# Side-chain replacements in a minibinder for a scorpion venom protein

The target is a putative venom protein from scorpions.

Target sequence: MKTFISIVVLISIAGTLAQKKTECQESREKALKSNARIKAIIPVCDTNGDYAGLQCHEGSKFCSCWRKDGTPITQPSGKIKACECHRQKDESSKKGLIGAFIPQCAEDGKFHKKQCWGSTGHCWCADPETGKNTTQRVRGKLSC

Starting binder: NDLEEAFREFIARAARNPLFKEYFAELYRQMDRSEKRLFRRAIREYLRKYPGENAEEFYRILQ

Predicted starting complex, target first:
Amino acid sequence: MKTFISIVVLISIAGTLAQKKTECQESREKALKSNARIKAIIPVCDTNGDYAGLQCHEGSKFCSCWRKDGTPITQPSGKIKACECHRQKDESSKKGLIGAFIPQCAEDGKFHKKQCWGSTGHCWCADPETGKNTTQRVRGKLSC
Amino acid sequence: NDLEEAFREFIARAARNPLFKEYFAELYRQMDRSEKRLFRRAIREYLRKYPGENAEEFYRILQ
Repeated sequence: MKTFISIVVLISIAGTLAQKKTECQESREKALKSNARIKAIIPVCDTNGDYAGLQCHEGSKFCSCWRKDGTPITQPSGKIKACECHRQKDESSKKGLIGAFIPQCAEDGKFHKKQCWGSTGHCWCADPETGKNTTQRVRGKLSC
Repeated sequence: NDLEEAFREFIARAARNPLFKEYFAELYRQMDRSEKRLFRRAIREYLRKYPGENAEEFYRILQ
């Protein structure tokens, strides 16, 4: 019974998803057809068909962070391992709101353990992987 | 040509961020003669549409 239900659900999902290729999927297909030796031009797509945040250039040790629309938001770097912090930073910066919180990202692309909101003077500790607050916001001395 | 089109799309996306400019020279160095010809053609097409700051590295490649 569970196996039957799982098979039916998978068939239905596959049928729904077969409608239209995304821009990332089309670009990936074209690059794969090209037989390029330079694999850095082959984009990686996420499960929704958007550009994956982390783009590692195969055949090289460099990665970069990209928006879902396929715009790079960092230089290629040998140290970048994660892109969620850079994506949040980019989203906040694009809004152009004076005094808005801008996440601070570490060299490897993870969140700095200490986050500060410049316009309010508040800082807090954050989970490096998720960027979620692990302490209250404070205006004084803070050690993470 | 599928490769030239793939180069055009890659350039158009990667060049959206001017911080990517030094990386194009590194990619170009890894290409063989046929790939370099197609990549230069794609660069020239890009520069006709979008002249600007990111173009410095492109002009170096085209020399």

All structures and binding changes here are computed predictions, not laboratory measurements.

## Step 1: Phe20 to Thr

The modeled replacement is Phe20 to Thr in binder helix 2, and it appears to leave binding about the same. The ring rests against target His57, Ser64, Trp66, Pro72 and Pro76, while threonine reaches only Pro72 and Ile73. New packing by binder Phe10 and Ala14 may compensate. The starting design remains the running best.

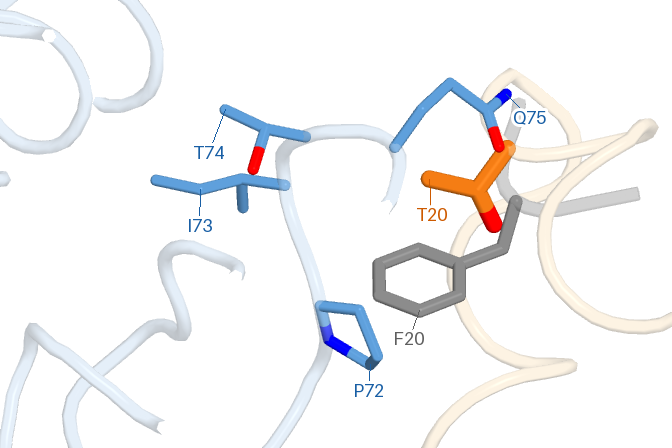
Phe20 (gray) to Thr (orange), with the old binder overlaid on the new pose and target Pro72 through Gln75 in blue. Dashes in these pictures mark polar contacts in a single prediction; some don't hold up in repeat predictions, and the text doesn't count them.

## Step 2: Ala14 to Gly, Met31 to His, Glu35 to Gln

These three replacements greatly weaken predicted binding. Beforehand, Met31 touches target Ile38, and Glu35 forms a salt bridge with target Arg37. The variant has no reliable placement, so lost charge pairing and a glycine-loosened helix 1 are only possible explanations.

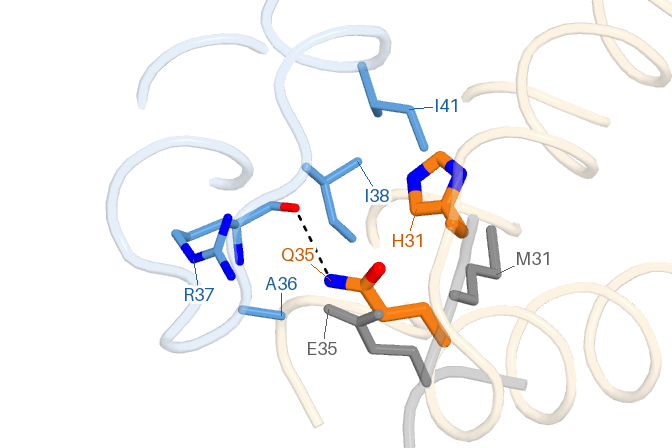
Glu35 to Gln and Met31 to His near target Arg37 and Ile38.

## Step 3: Tyr23 to Phe

Following Tyr23 to Phe in helix 2, the complex shows improved predicted binding and becomes the running best. Both rings lie against target His57 and Pro76, so the contacts do not explain the gain. Perhaps this spot favors a ring without a polar hydroxyl.

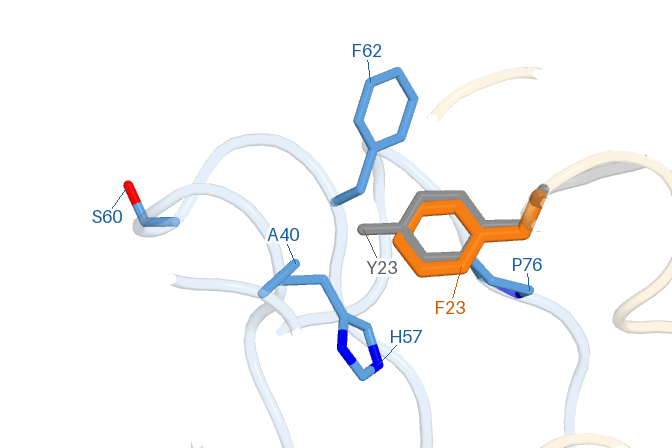
Tyr23 to Phe beside target His57, Phe62 and Pro76.

## Step 4: Ala14 to Met

Carrying Ala14 to Met in helix 1, the modeled complex appears far less stable than the running best. Alanine only grazes target Trp66 and Pro72. Methionine settles against that proline, but binder Arg13 loses Trp66 and other helix 1 contacts disappear, suggesting that the flexible chain disturbs how the helix sits.

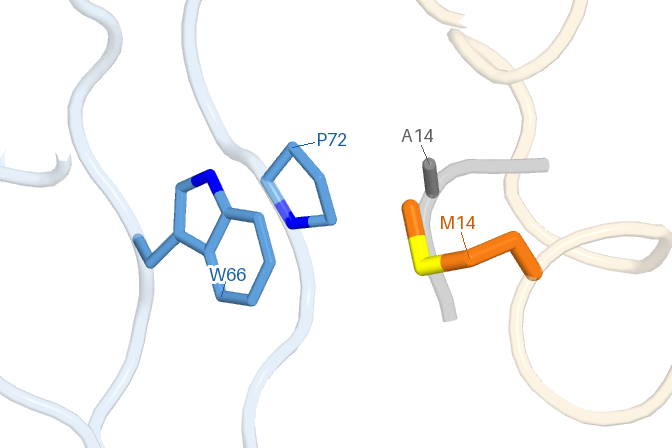
Ala14 to Met beside target Trp66 and Pro72.

## Step 5: Gln30 to Asn

Under Gln30 to Asn in helix 2, the interface is predicted to weaken. The shorter amide keeps the backbone hydrogen bond to target Arg37. Farther away, binder Arg16 loses its hydrogen bonds to target Asp69 and Thr71, which may outweigh packing gained elsewhere.

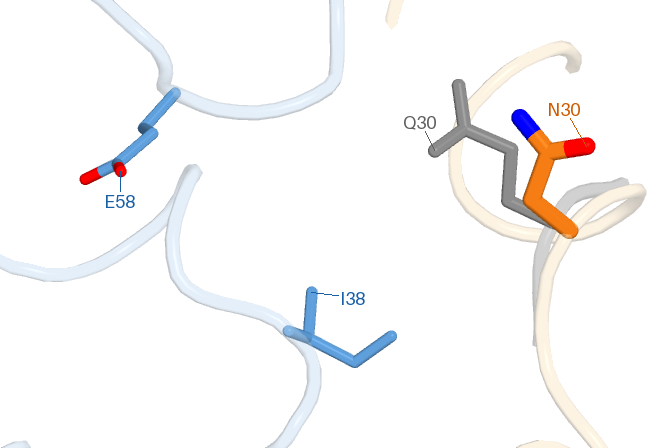
Gln30 to Asn near target Ile38 and Glu58.

## Step 6: Arg13 to Ala, Glu26 to Leu, Asp32 to Gly, Glu35 to Lys

If these replacements were made, binding would be expected to suffer severely. Alanine cannot supply Arg13's salt bridge to target Glu23 or its hydrogen bond to target Tyr51. Lys35 puts a positive charge where glutamate pairs with target Arg37. Either could matter, but no dependable bound arrangement emerges.

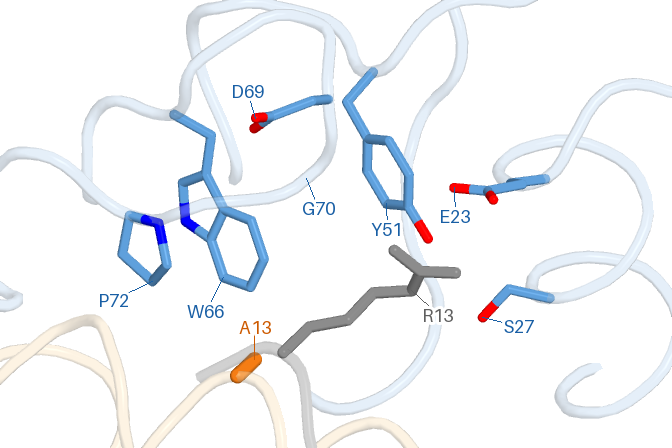
Arg13 to Ala, overlaid on the earlier pose, near target Glu23, Tyr51 and Trp66.

## Step 7: Asp2 to Leu, Phe7 to Leu, Phe20 to Ala, Gly52 to Ser

Modeled together, these replacements appear to impair binding. Both helix 1 leucines keep their predecessors' contacts, and loop position 52 stays out of steady contact. Ala20 gives up the ring's whole patch around target Trp66, although the earlier tolerance of threonine cautions against blaming it alone.

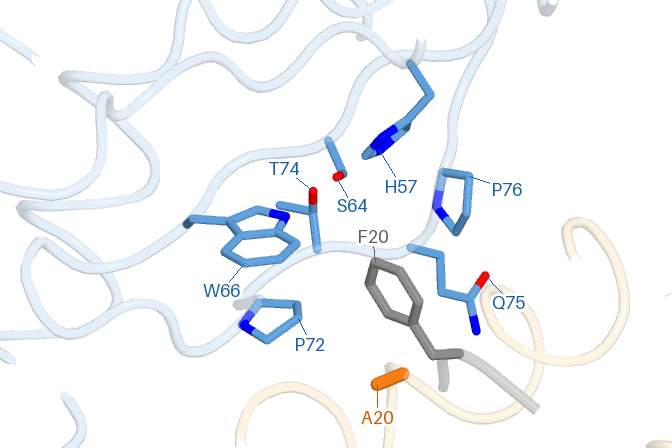
Phe20 to Ala near target His57, Trp66 and Pro76.

## Step 8: Pro18 to Ser, Gln30 to Leu, Ile61 to Ser

This combination improves predicted binding, and all three replacements join the running best. Leu30 trades a backbone hydrogen bond to target Arg37 for packing against target Ile38 and Ser60. Binder Ser18 merely brushes target Gln75, and Ser61 in helix 4 has no lasting contact. Leucine's nonpolar surface is a plausible contributor, but it is not tested alone.

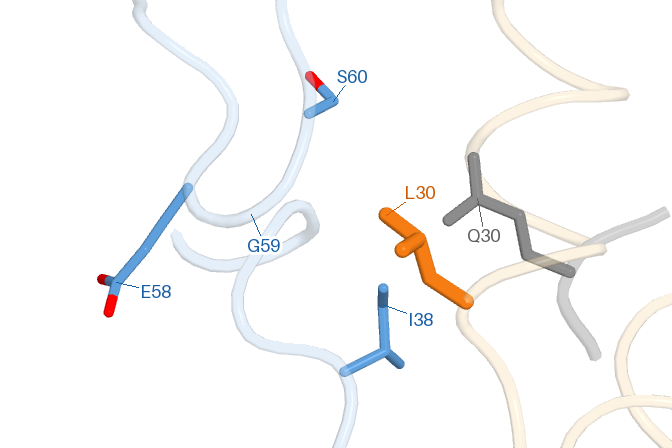
Gln30 to Leu beside target Ile38, Gly59 and Ser60.

## Step 9: Asp2 to Ser, Glu5 to His, Met31 to Gln

Following these replacements, predicted binding is greatly impaired. In helix 1, position 2 stays marginal, while His5 loses glutamate's salt bridge to target Lys30, as expected of a mostly neutral side chain. Gln31 still touches target Ile38, though a polar amide may suit that greasy neighbor poorly.

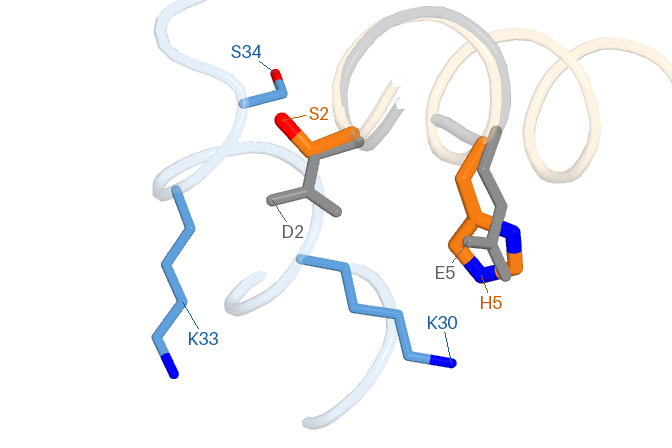
Asp2 to Ser and Glu5 to His near target Lys30, Lys33 and Ser34.

## Step 10: Arg16 to Met, Glu26 to Asp, Glu35 to Gln

Carrying this trio, the modeled complex appears less stable than the running best. Met16 exchanges a hydrogen bond to target Thr71 for contact with Pro72. The shorter Asp26 bonds to target Ser60 instead of the Lys61 backbone. Gln35 loses glutamate's hydrogen bonds to the target backbone at Arg37 and Ile38, so weaker polar anchoring may be responsible.

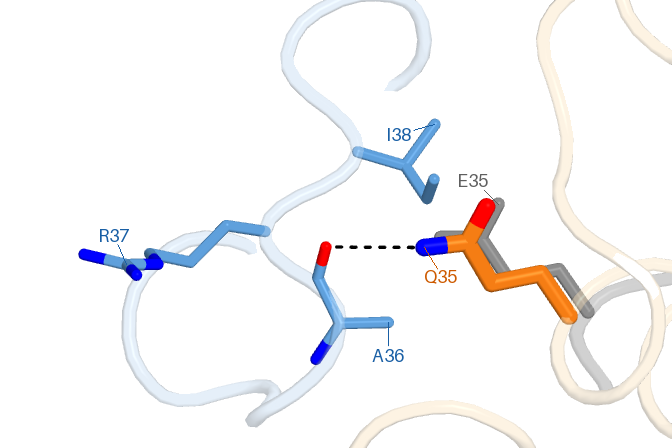
Glu35 to Gln beside target Ala36, Arg37 and Ile38.

## Step 11: Asp2 to Leu, Ala14 to Phe, Asn17 to Phe, Leu19 to Asn

Under these replacements, the interface is predicted to strengthen, and all four enter the running best. Where alanine hardly reaches the target, Phe14 meets its His57, Trp66, Pro72 and Pro76. In the binder loop, Phe17 trades a hydrogen bond for packing along target Pro72, Thr74, Gln75 and Pro76, while Asn19 bonds to the Pro76 backbone. Leu2 leans on target Lys30, Lys33 and Ser34.

Flat rings often fit well against prolines and aromatics. That may explain the contrast with Met14, though no single replacement can take the credit.

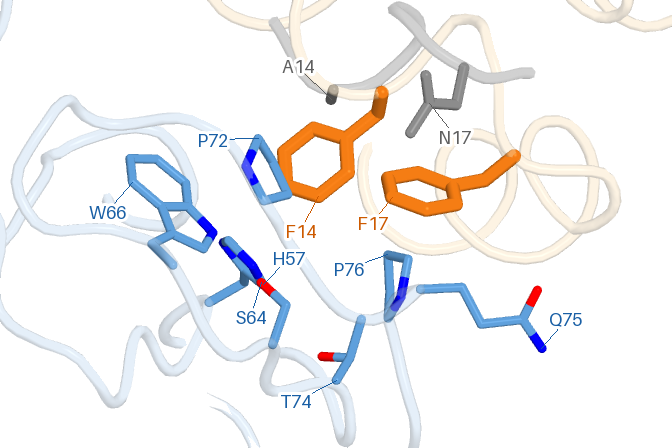
Asn17 to Phe and Ala14 to Phe, with the old binder overlaid on the new pose, near target Trp66, Pro72 and Pro76.

## Step 12: Leu3 to Lys, Phe10 to Leu, Phe23 to Ala, Leu27 to Ile

If this set were introduced, predicted binding would be badly compromised. Leu10 only skims target Ile41 and His57, where phenylalanine sits firmly, and Ala23 loses His57 entirely. Lys3 keeps leucine's contacts and Ile27 adds some, so the missing rings are the likelier cause.

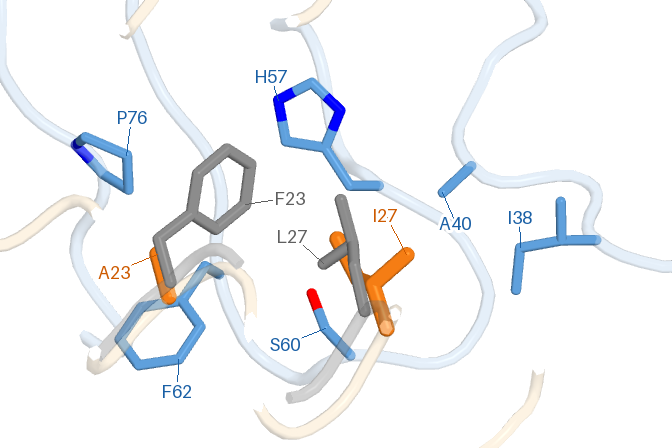
Leu27 to Ile and Phe23 to Ala near target Ala40, His57 and Phe62.

## Step 13: Leu3 to Ile, Phe7 to Tyr, Glu9 to Lys, Arg13 to Tyr

Modeled as a group, these helix 1 replacements appear to impair binding severely. Ile3 and Tyr7 keep the same partners. Reversing Glu9's charge removes its salt bridge to target Lys30 and its hydrogen bond to Ser27. Tyr13 retains target Pro72 but loses arginine's hold on Tyr51, Trp66 and Gly70. These two positions probably account for much of the drop.

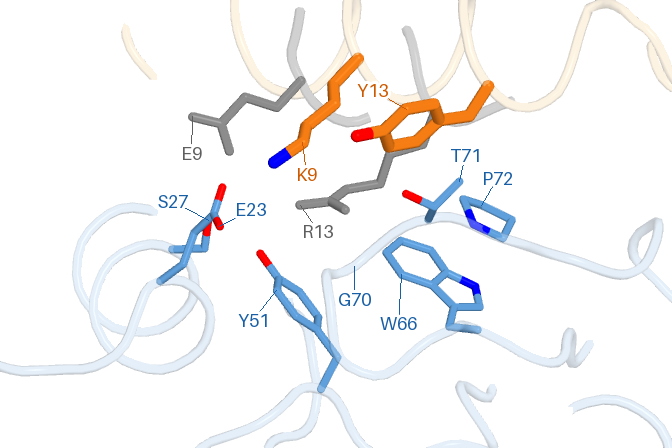
Arg13 to Tyr and Glu9 to Lys near target Ser27, Tyr51 and Trp66.

## Step 14: Leu2 to Trp, Phe10 to Asn, Phe14 to Leu, Phe23 to Asn

Together, these replacements sharply weaken predicted binding. Trp2 keeps leucine's partners, and Asn10 gains a hydrogen bond to the target Ile41 backbone. However, both asparagines lose target His57, and Leu14 scarcely reaches it. Smaller side chains seem unable to stand in for this aromatic cluster.

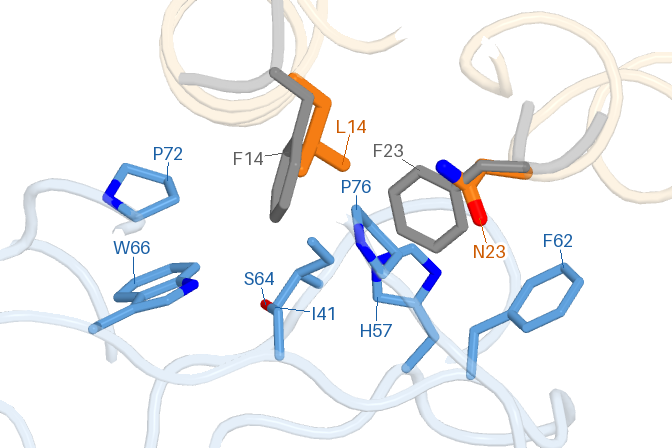
Phe14 to Leu and Phe23 to Asn around target His57, Trp66 and Pro76.

## Step 15: Ser18 to Leu, Glu26 to Gln, Glu35 to Trp

Following these replacements, the complex shows much poorer predicted binding. Position 18 stays peripheral. Gln26 loses the hydrogen bond to the target backbone at Lys61, and Trp35 loses those at Arg37 and Ile38. Tryptophan's added contact with target Ala36 apparently cannot compensate.

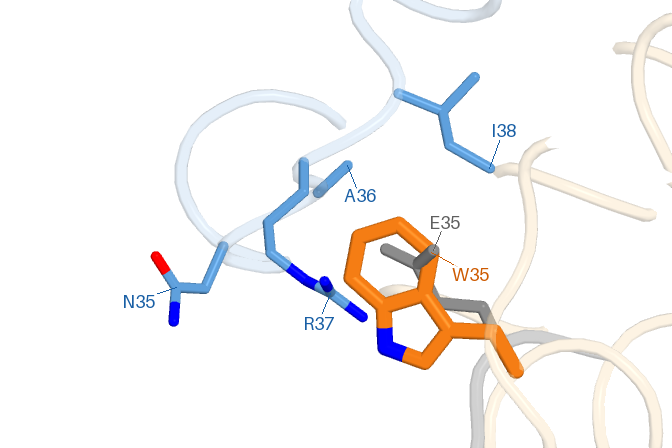
Glu35 to Trp beside target Asn35 through Ile38.

## Step 16: Glu35 to Asp

Carrying Glu35 to Asp in helix 3, the modeled complex appears about as stable as the running best, which keeps glutamate. Aspartate gives up packing against target Arg37 and Ile38 but preserves the hydrogen bonds to their backbone. This suggests the carboxylate matters more than chain length.

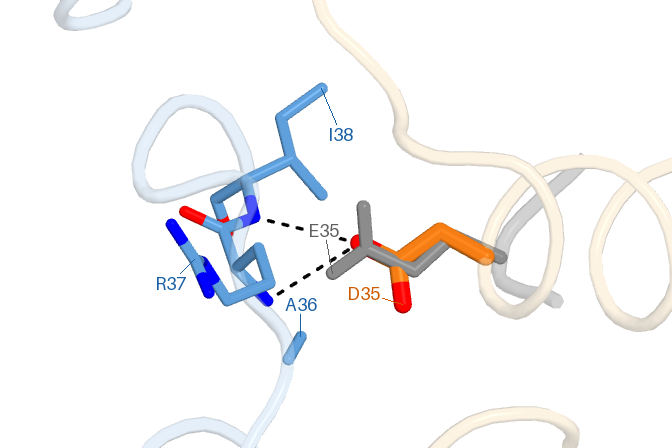
Glu35 to Asp beside target Ala36, Arg37 and Ile38.

## The resulting design

The overall best comes from step 11, with far better predicted binding than the start. It carries Asp2 to Leu, Ala14 to Phe, Asn17 to Phe, Pro18 to Ser, Leu19 to Asn, Tyr23 to Phe, Gln30 to Leu and Ile61 to Ser.

Final binder: NLLEEAFREFIARFARFSNFKEFFAELYRLMDRSEKRLFRRAIREYLRKYPGENAEEFYRSLQ

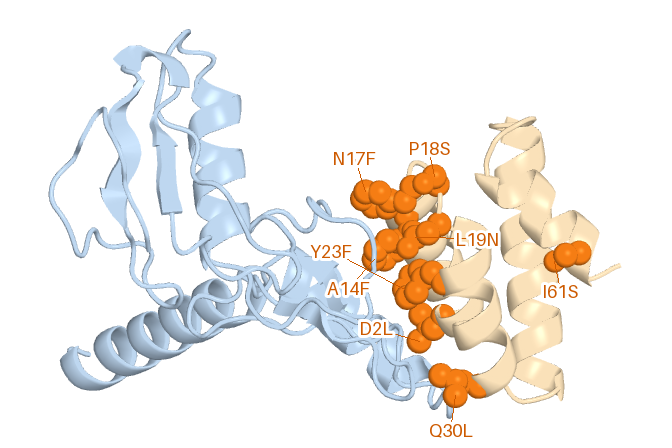
The final complex, with the target pale blue, the binder pale orange and replaced side chains as orange spheres.

## What this target wants

The predictions favor an aromatic center, with binder Phe10, Phe14 and Phe23 around target His57, and Phe17 along the target loop from Pro72 to Pro76. Nonpolar side chains at binder positions 2, 3, 7, 27, 30 and 31 extend the packing.

They also favor specific polar anchors: binder Glu5 and Glu9 facing target Lys30, Arg13 reaching target Tyr51, and carboxylates at binder positions 26 and 35 accepting hydrogen bonds from the target backbone. Either glutamate or aspartate serves at 35.

Binder Met14 and Asn30 are each disfavored on their own, and phenylalanine is preferred to tyrosine at 23. Shrinking the central rings and neutralizing or reversing the anchoring charges also look worth avoiding, though that evidence comes from combined replacements.